Substitutions in a minibinder against an MmcQ/YjbR family protein

The target was a bacterial DNA-binding protein of the MmcQ/YjbR family.

Its sequence, possibly a single domain, was: MTADEFRNLALELPGAEERSHMDHPDFRVGGKIFATLGPGEEWGMVKLTPDQQATFVEAEPEAFEPVKGGWGLKGATRVNLDTAREPGVVRALDAAWRNTAPKSLIQKYDRR

The starting binder, a helical design of 76 residues, was: MKKLTKKELQEAEDKIKEKKFKALKDRFKELIKKYANNPKKAESLIKKLAKKAGLDPEDDIFFMEMAILFWIILNQ

Structure prediction before any mutation:
């Protein structure tokens, strides 16, 4: 998928807003970052739990990869936009959003 | 006195964090390279340095930028 497709999927989540830090686009809910586009918008990154990361990497190892080091061990997960499939990316972004969004916002949207 | 919106307050906080991070970025890169075979030691030293500079290692901007640096330096 393209960077714009990744961006659009992130922004479809409830309360999601695009900002930037260090010239990298980021996607925030409740003022906190749940996903970002890497340098040059060449790849994505999602903030998952370690258990979620393991699940996504096992299911789609060509699309999701842990970052090396302690931040990768804490769940920072690279998204290879060239090989990532939309259903997997939608699930990863939803998981990252749920990890970050205020609980009241999650409950409000789950109850609709 | 002009009141800042929530968005303007967040932007101001982000710029302060960016300035602090940029001041230490080369030191962070050096630690990642020096301890490439021991990323946990690099992380420990980076967190210590960040705390001394007034950065919160659990901050979301710090987290994402460090993940980016680790990937760039240790991956292709």
């Amino acid at each position: 998928m393209t960077a714009d497709e990744f961006r659009n999927l992130a922004l479809e989540l409830p309360g999601a807003e695009e900002r930037s830090h260090m010239d990298h686009p980021d996607f925030r809910v409740g003022g906190k970052i749940f996903a970002t586009l890497g340098p040059g918008e060449e790849w994505g990154m999602v903030k998952l739990t370690p258990d979620q990361q393991a699940t996504f990497v096992e299911a789609e190892p060509e699309a999701f990869e842990p970052v090396k080091g302690g931040w990768g061990l804490k769940g920072a997960t690279r998204v290879n936009l060239d090989t990532a499939r939309e259903p997997g990316v939608v699930r990863a972004l939803d998981a990252a959003w749920r990890n970050t969004a205020p609980k009241s916002l999650i409950q409000k949207y789950d109850r609709r | 006195m002009k009141k800042l919106t929530k968005k303007e307050l967040q932007e101001a906080e982000d710029k302060i964090k960016e300035k602090k991070f940029k001041a230490l970025k080369d030191r962070f890169k050096e630690l990642i390279k020096k301890y490439a075979n021991n990323p946990k030691k690099a992380e420990s030293l980076i967190k210590k340095l960040a705390k001394k500079a007034g950065l919160d290692p659990e901050d979301d901007i710090f987290f994402m930028e460090m993940a980016i640096l680790f990937w760039i330096i240790l991956n292709q």

The site spanned several target strands, the loops around H21 and V67, and a short helix carrying W71 and K74. Every structure here, and every gain, loss or tie in binding, was computed rather than measured. Each step was compared with the template, meaning the best design up to that point.

Step 1 examined E43I, in the binder's second helix, and predicted binding was unaffected. The glutamate had rested on target W71 and formed a salt bridge with K74. Isoleucine gave up that bridge but lay against both G70 and W71, so the charge pair seemed dispensable. The template stayed as it was.

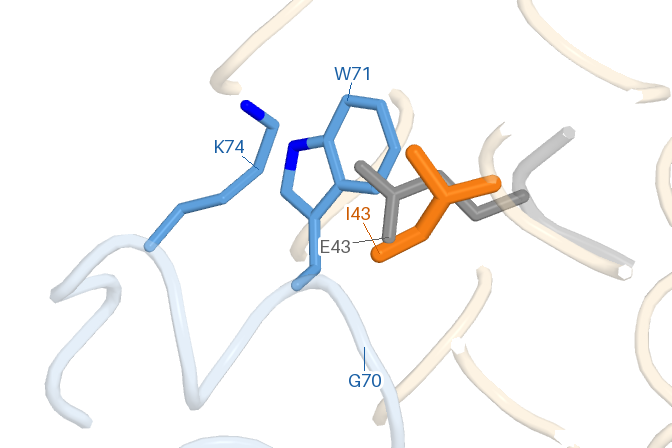
E43I near target G70, W71 and K74, with the old side chain in gray, the new one in orange and target residues in blue. Throughout, dashed lines are the polar contacts of just the one model drawn; the text counts only contacts that most of the models share.

In step 2, D14E with E43Q did not alter predicted binding. In the first helix, D14 had paired with target R19 and R28, while the longer glutamate paired only with R28. Q43 stayed on target W71 and exchanged the K74 bridge for a hydrogen bond to the G70 backbone. Neither was kept.

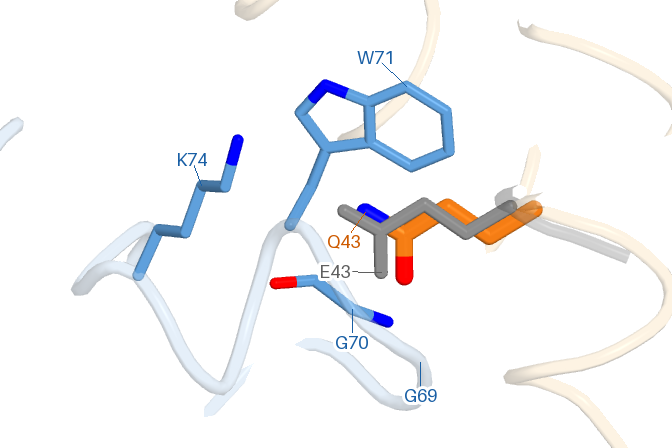
E43Q with target G69, G70, W71 and K74.

With I68M in step 3, the modelled interaction was undisturbed. This third-helix isoleucine had sat against target H24, P39 and W43. The more flexible methionine kept those partners and also reached G38, but the added reach did not earn it a place in the template.

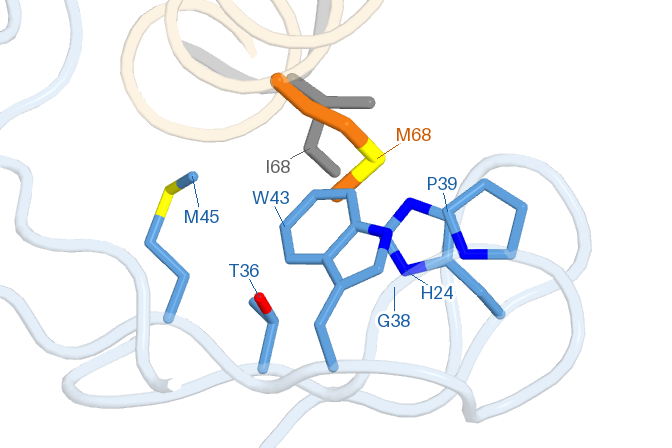
I68M with target H24, G38, P39 and W43.

Step 4 brought W71D, and predicted binding held level with the unchanged template. The binder's tryptophan, in the third helix, had leaned on target W43, V67 and R78. Aspartate still touched W43 and V67 and made a salt bridge with R78, which may have offset the loss of the large ring.

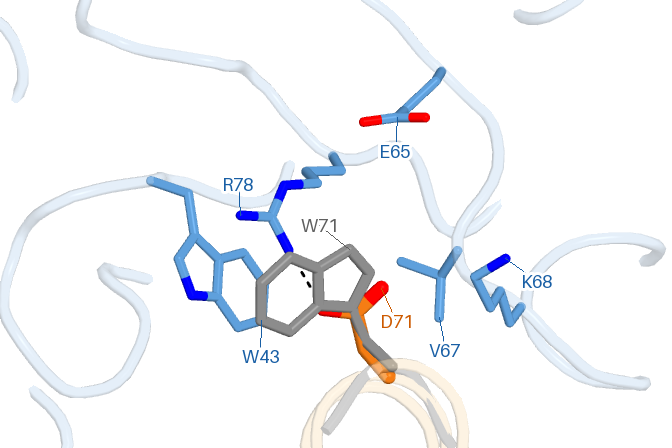
W71D with target W43, V67 and R78.

In step 5, M66A and I68A together left the expected affinity about the same. A66 still met target W71, as the methionine had, while A68 kept W43 but lost H24 and P39. Binder K47 and A67 also came into contact with target W71, perhaps compensating for the trimmed side chains. The pair was not adopted.

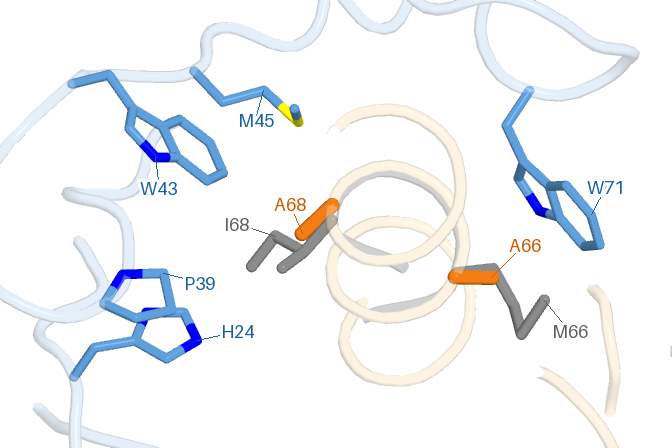
M66A and I68A with target H24, P39, W43 and W71.

Step 6 examined Q10N, which had no appreciable effect on predicted binding. This first-helix amide only grazed target R19 before and after it was shortened, so little was at stake. Q10 remained.

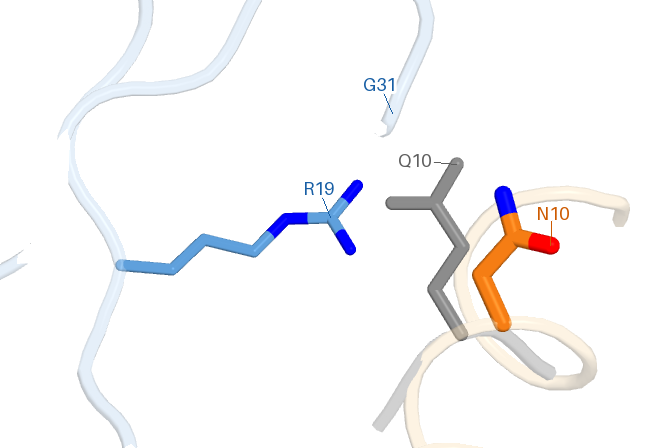
Q10N with target R19 and G31.

In step 7, I61R did not shift predicted binding. Early in the third helix, isoleucine had touched target H21. Arginine kept that contact and added I33, but brought its positive charge close to R28. Extra packing and repulsion may have cancelled, and the template stood.

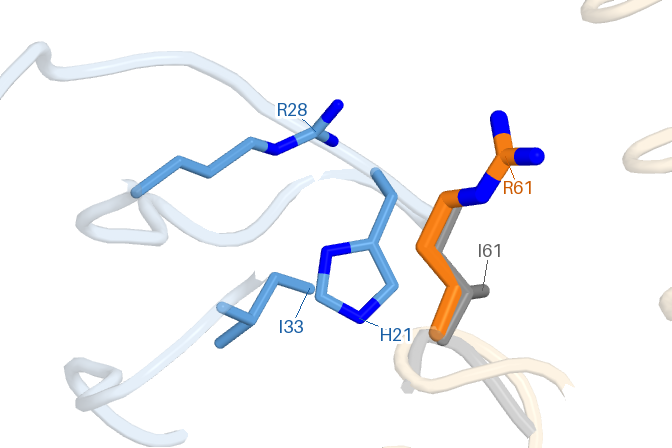
I61R with target H21, R28 and I33.

With W71I in step 8, the modelled interaction was reinforced. Isoleucine met the same target residues as the tryptophan: W43, V67 and R78. The new contacts came from the binder's terminal Q76, which settled on target V67 and hydrogen-bonded to target E65 and the P66 backbone. A compact hydrophobic side chain may have let the helix end seat more closely, a benefit that the small but charged aspartate had not delivered. This became the template.

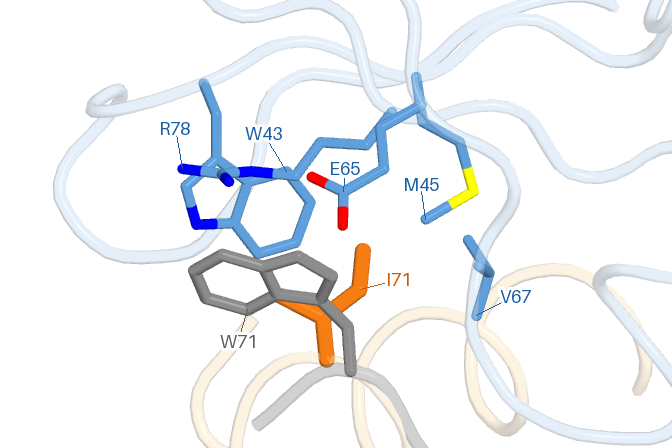
W71I with target W43, V67 and R78.

Step 9 tried M66A alone, and predicted binding deteriorated. Alanine still touched target W71, but with far less nonpolar surface to offer, and the salt bridges from binder E11 to target R19 and binder E43 to target K74 disappeared. Since M66A had been tolerated alongside I68A on the earlier template, its cost apparently depended on its surroundings. M66 was retained.

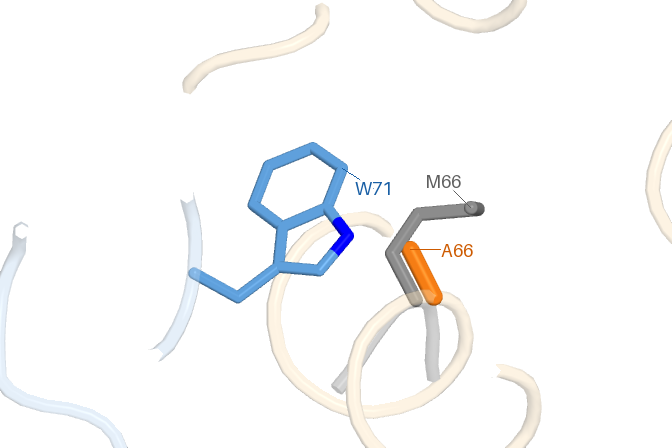
M66A with target W71.

In step 10, M66A with I68P decreased the expected affinity. A66 again touched target W71, while P68 kept W43, gained M45 and lost H24 and P39. Proline lacks the backbone NH that a helix needs and may have strained this one. But M66A alone had already scored a loss, so proline's share was unclear. Both were discarded.

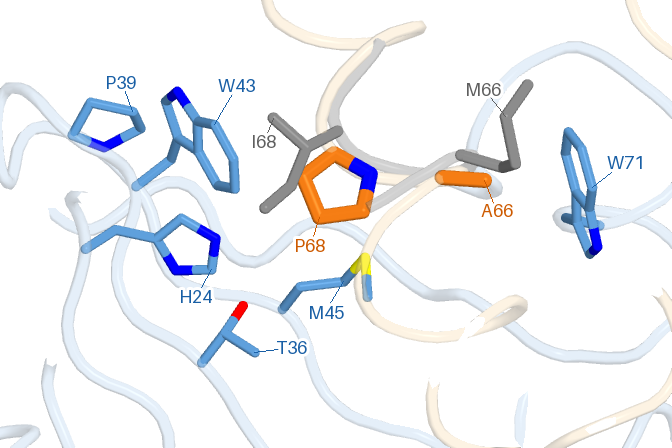
M66A and I68P with target H24, W43, M45 and W71.

Step 11 examined E65K, and predicted binding was diminished. From the third helix, the binder's glutamate had hydrogen-bonded to target H21 and H24 and lain against H21 and M22. Lysine only brushed M22, and binder E18 lost its hold on that residue too. The histidines probably favored a hydrogen-bond acceptor, a role lysine cannot fill. The glutamate stayed.

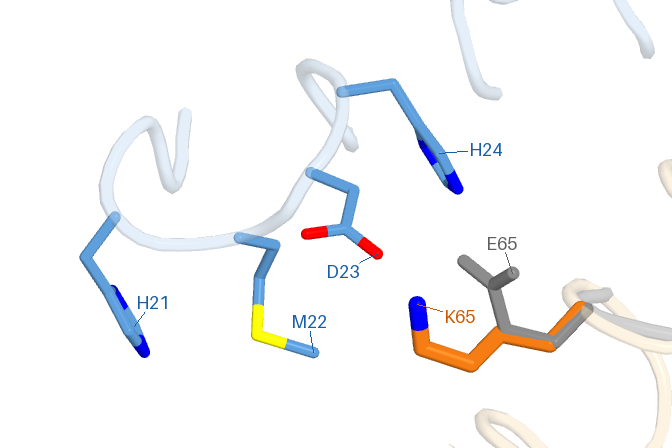
E65K with target H21, M22 and H24.

In step 12, P39L with I61L boosted predicted binding. In the binder's second helix, proline had touched target G69, whereas leucine lay against K68, whose long side chain offers nonpolar surface. L61 met target H21 just as isoleucine had. Elsewhere, binder I68 gained target M45, although the bridges to target R19 and K74 were lost. Leucine generally suits a helix well, but neither substitution was tested alone, so the gain belonged to the pair. Both entered the template.

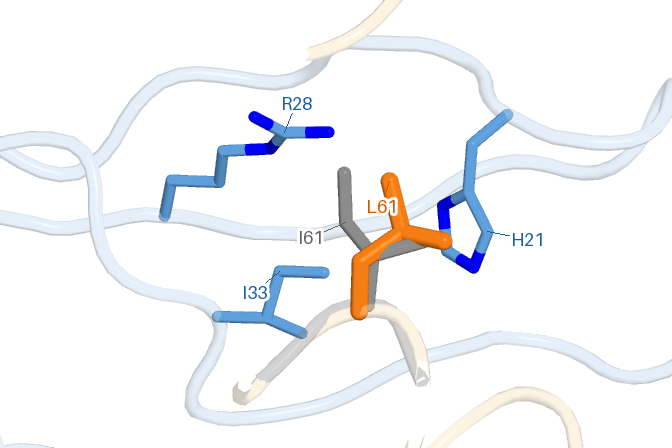
I61L with target H21, R28 and I33.

With D60N in step 13, the modelled interaction was strengthened. At the start of the third helix, aspartate had touched target K32 and hydrogen-bonded to the I33 backbone. Asparagine kept both contacts and also packed against I33, while binder E18 gained a salt bridge with target R28. A neutral amide is cheaper to bury than a carboxylate, which may explain the closer fit against this strand. N60 was carried forward.

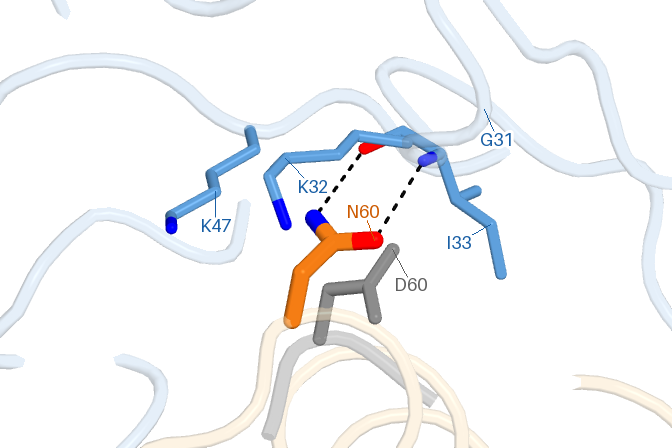
D60N with target K32 and I33.

Step 14 combined E43I and A67M, and predicted binding persisted unchanged. I43 stayed on target W71 but lost the hydrogen bond to the G70 backbone. In the third helix, A67 had touched only target M45, and methionine extended to V67, W71 and A76. There was evidently room for a larger residue, but the pair brought no net gain and was left out.

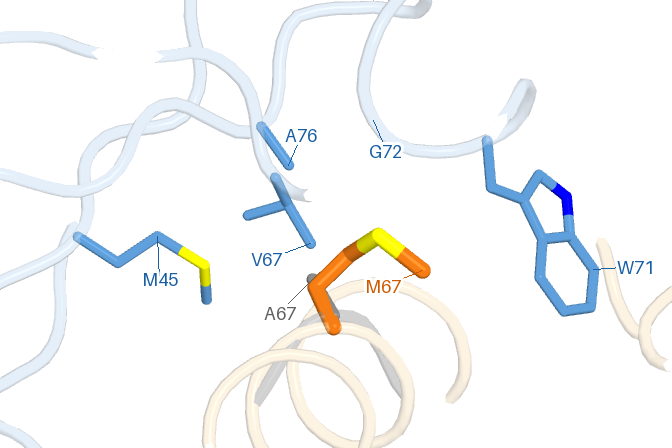
A67M with target M45, V67, W71 and A76.

In step 15, E11T with E18Q did not change the expected affinity. Threonine gave up the salt bridge to target R19 and found no lasting partner. Q18 stayed on target M22, lost H21, and replaced its bridge to R28 with a hydrogen bond. These first-helix charges seemed to matter little, perhaps because water competes for such pairs. The template kept both glutamates.

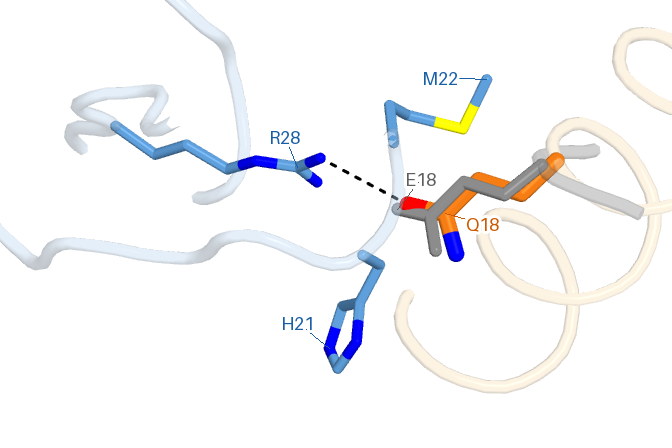
E18Q with target H21, M22 and R28.

Step 16 examined F63Y, and predicted binding was unaffected. The third-helix phenylalanine had nestled among target K47, W71, K74 and A76. Tyrosine kept that seat and added hydrogen bonds to the W71 and A76 backbones, which may only have repaid the cost of taking its hydroxyl out of water. F63 remained.

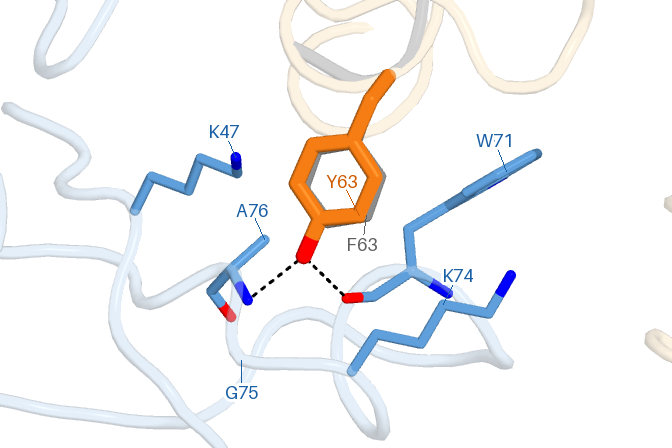
F63Y with target K47, W71, K74 and A76.

In step 17, K22F did not alter predicted binding. The first-helix lysine had rested on target M22 and hydrogen-bonded to the H21 backbone, while phenylalanine only skimmed D23. The contacts did not explain why that loss cost so little. The template was unchanged.

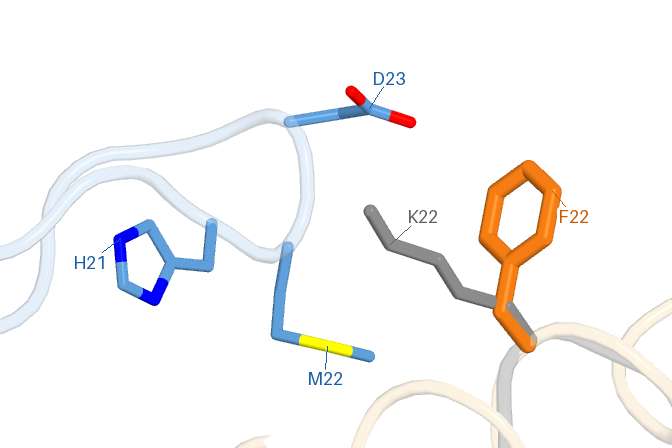
K22F with target H21, M22 and D23.

With N60L and L74Q in step 18, the modelled interaction was severely undermined. N60 had packed against target K32 and I33 and hydrogen-bonded to the I33 backbone, and L74, near the end of the third helix, had lain on target K68. The variant could not be placed reliably on the target, so its contacts were unknown. Leucine's side chain cannot hydrogen-bond as aspartate and asparagine can, and glutamine is more polar than the leucine it replaced. Either or both could have been responsible, and neither was kept.

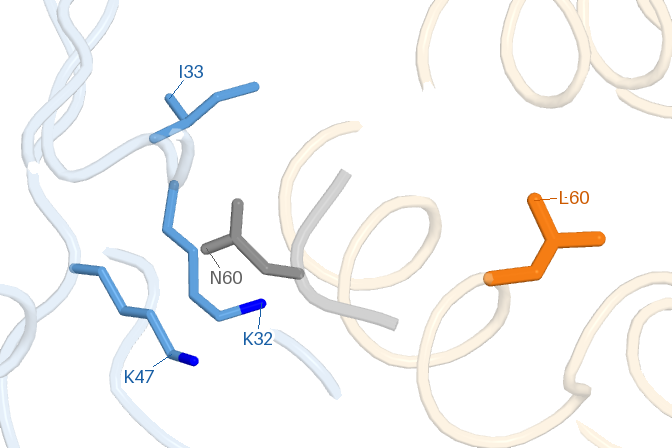
N60L, with the variant laid onto the earlier design's pose, beside target K32, I33 and K47.

The best design was therefore the template from step 13, carrying P39L, D60N, I61L and W71I. It was predicted to bind far better than the starting design, with a confidently modelled interface.

Its sequence was: MKKLTKKELQEAEDKIKEKKFKALKDRFKELIKKYANNLKKAESLIKKLAKKAGLDPEDNLFFMEMAILFIIILNQ

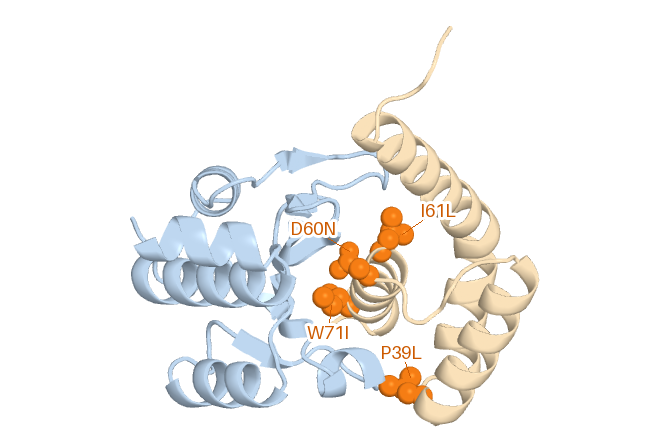
The final complex, with the target in pale blue, the binder in pale orange and side chains that differ from the start as orange spheres.

Taken together, the predictions favored an interface carried by the binder's third helix. That meant an aromatic ring at 63 and methionine at 66 against target W71, nonpolar residues at 64, 67 and 68 around target M45, and a compact isoleucine at 71 against target W43, V67 and R78. The polar positions preferred were a neutral amide at 60, by the target's I33 backbone, and glutamate at 65, by target H24. Leucines at 39 and 61 were favored as a pair, while binder position 43 and the first-helix positions tested were forgiving.

The predictions argued against lysine at 65, against alanine at 66 once I71 was present, with or without proline at 68, and against combining leucine at 60 with glutamine at 74. An added salt bridge, hydrogen bond or longer side chain was often not enough to improve predicted binding.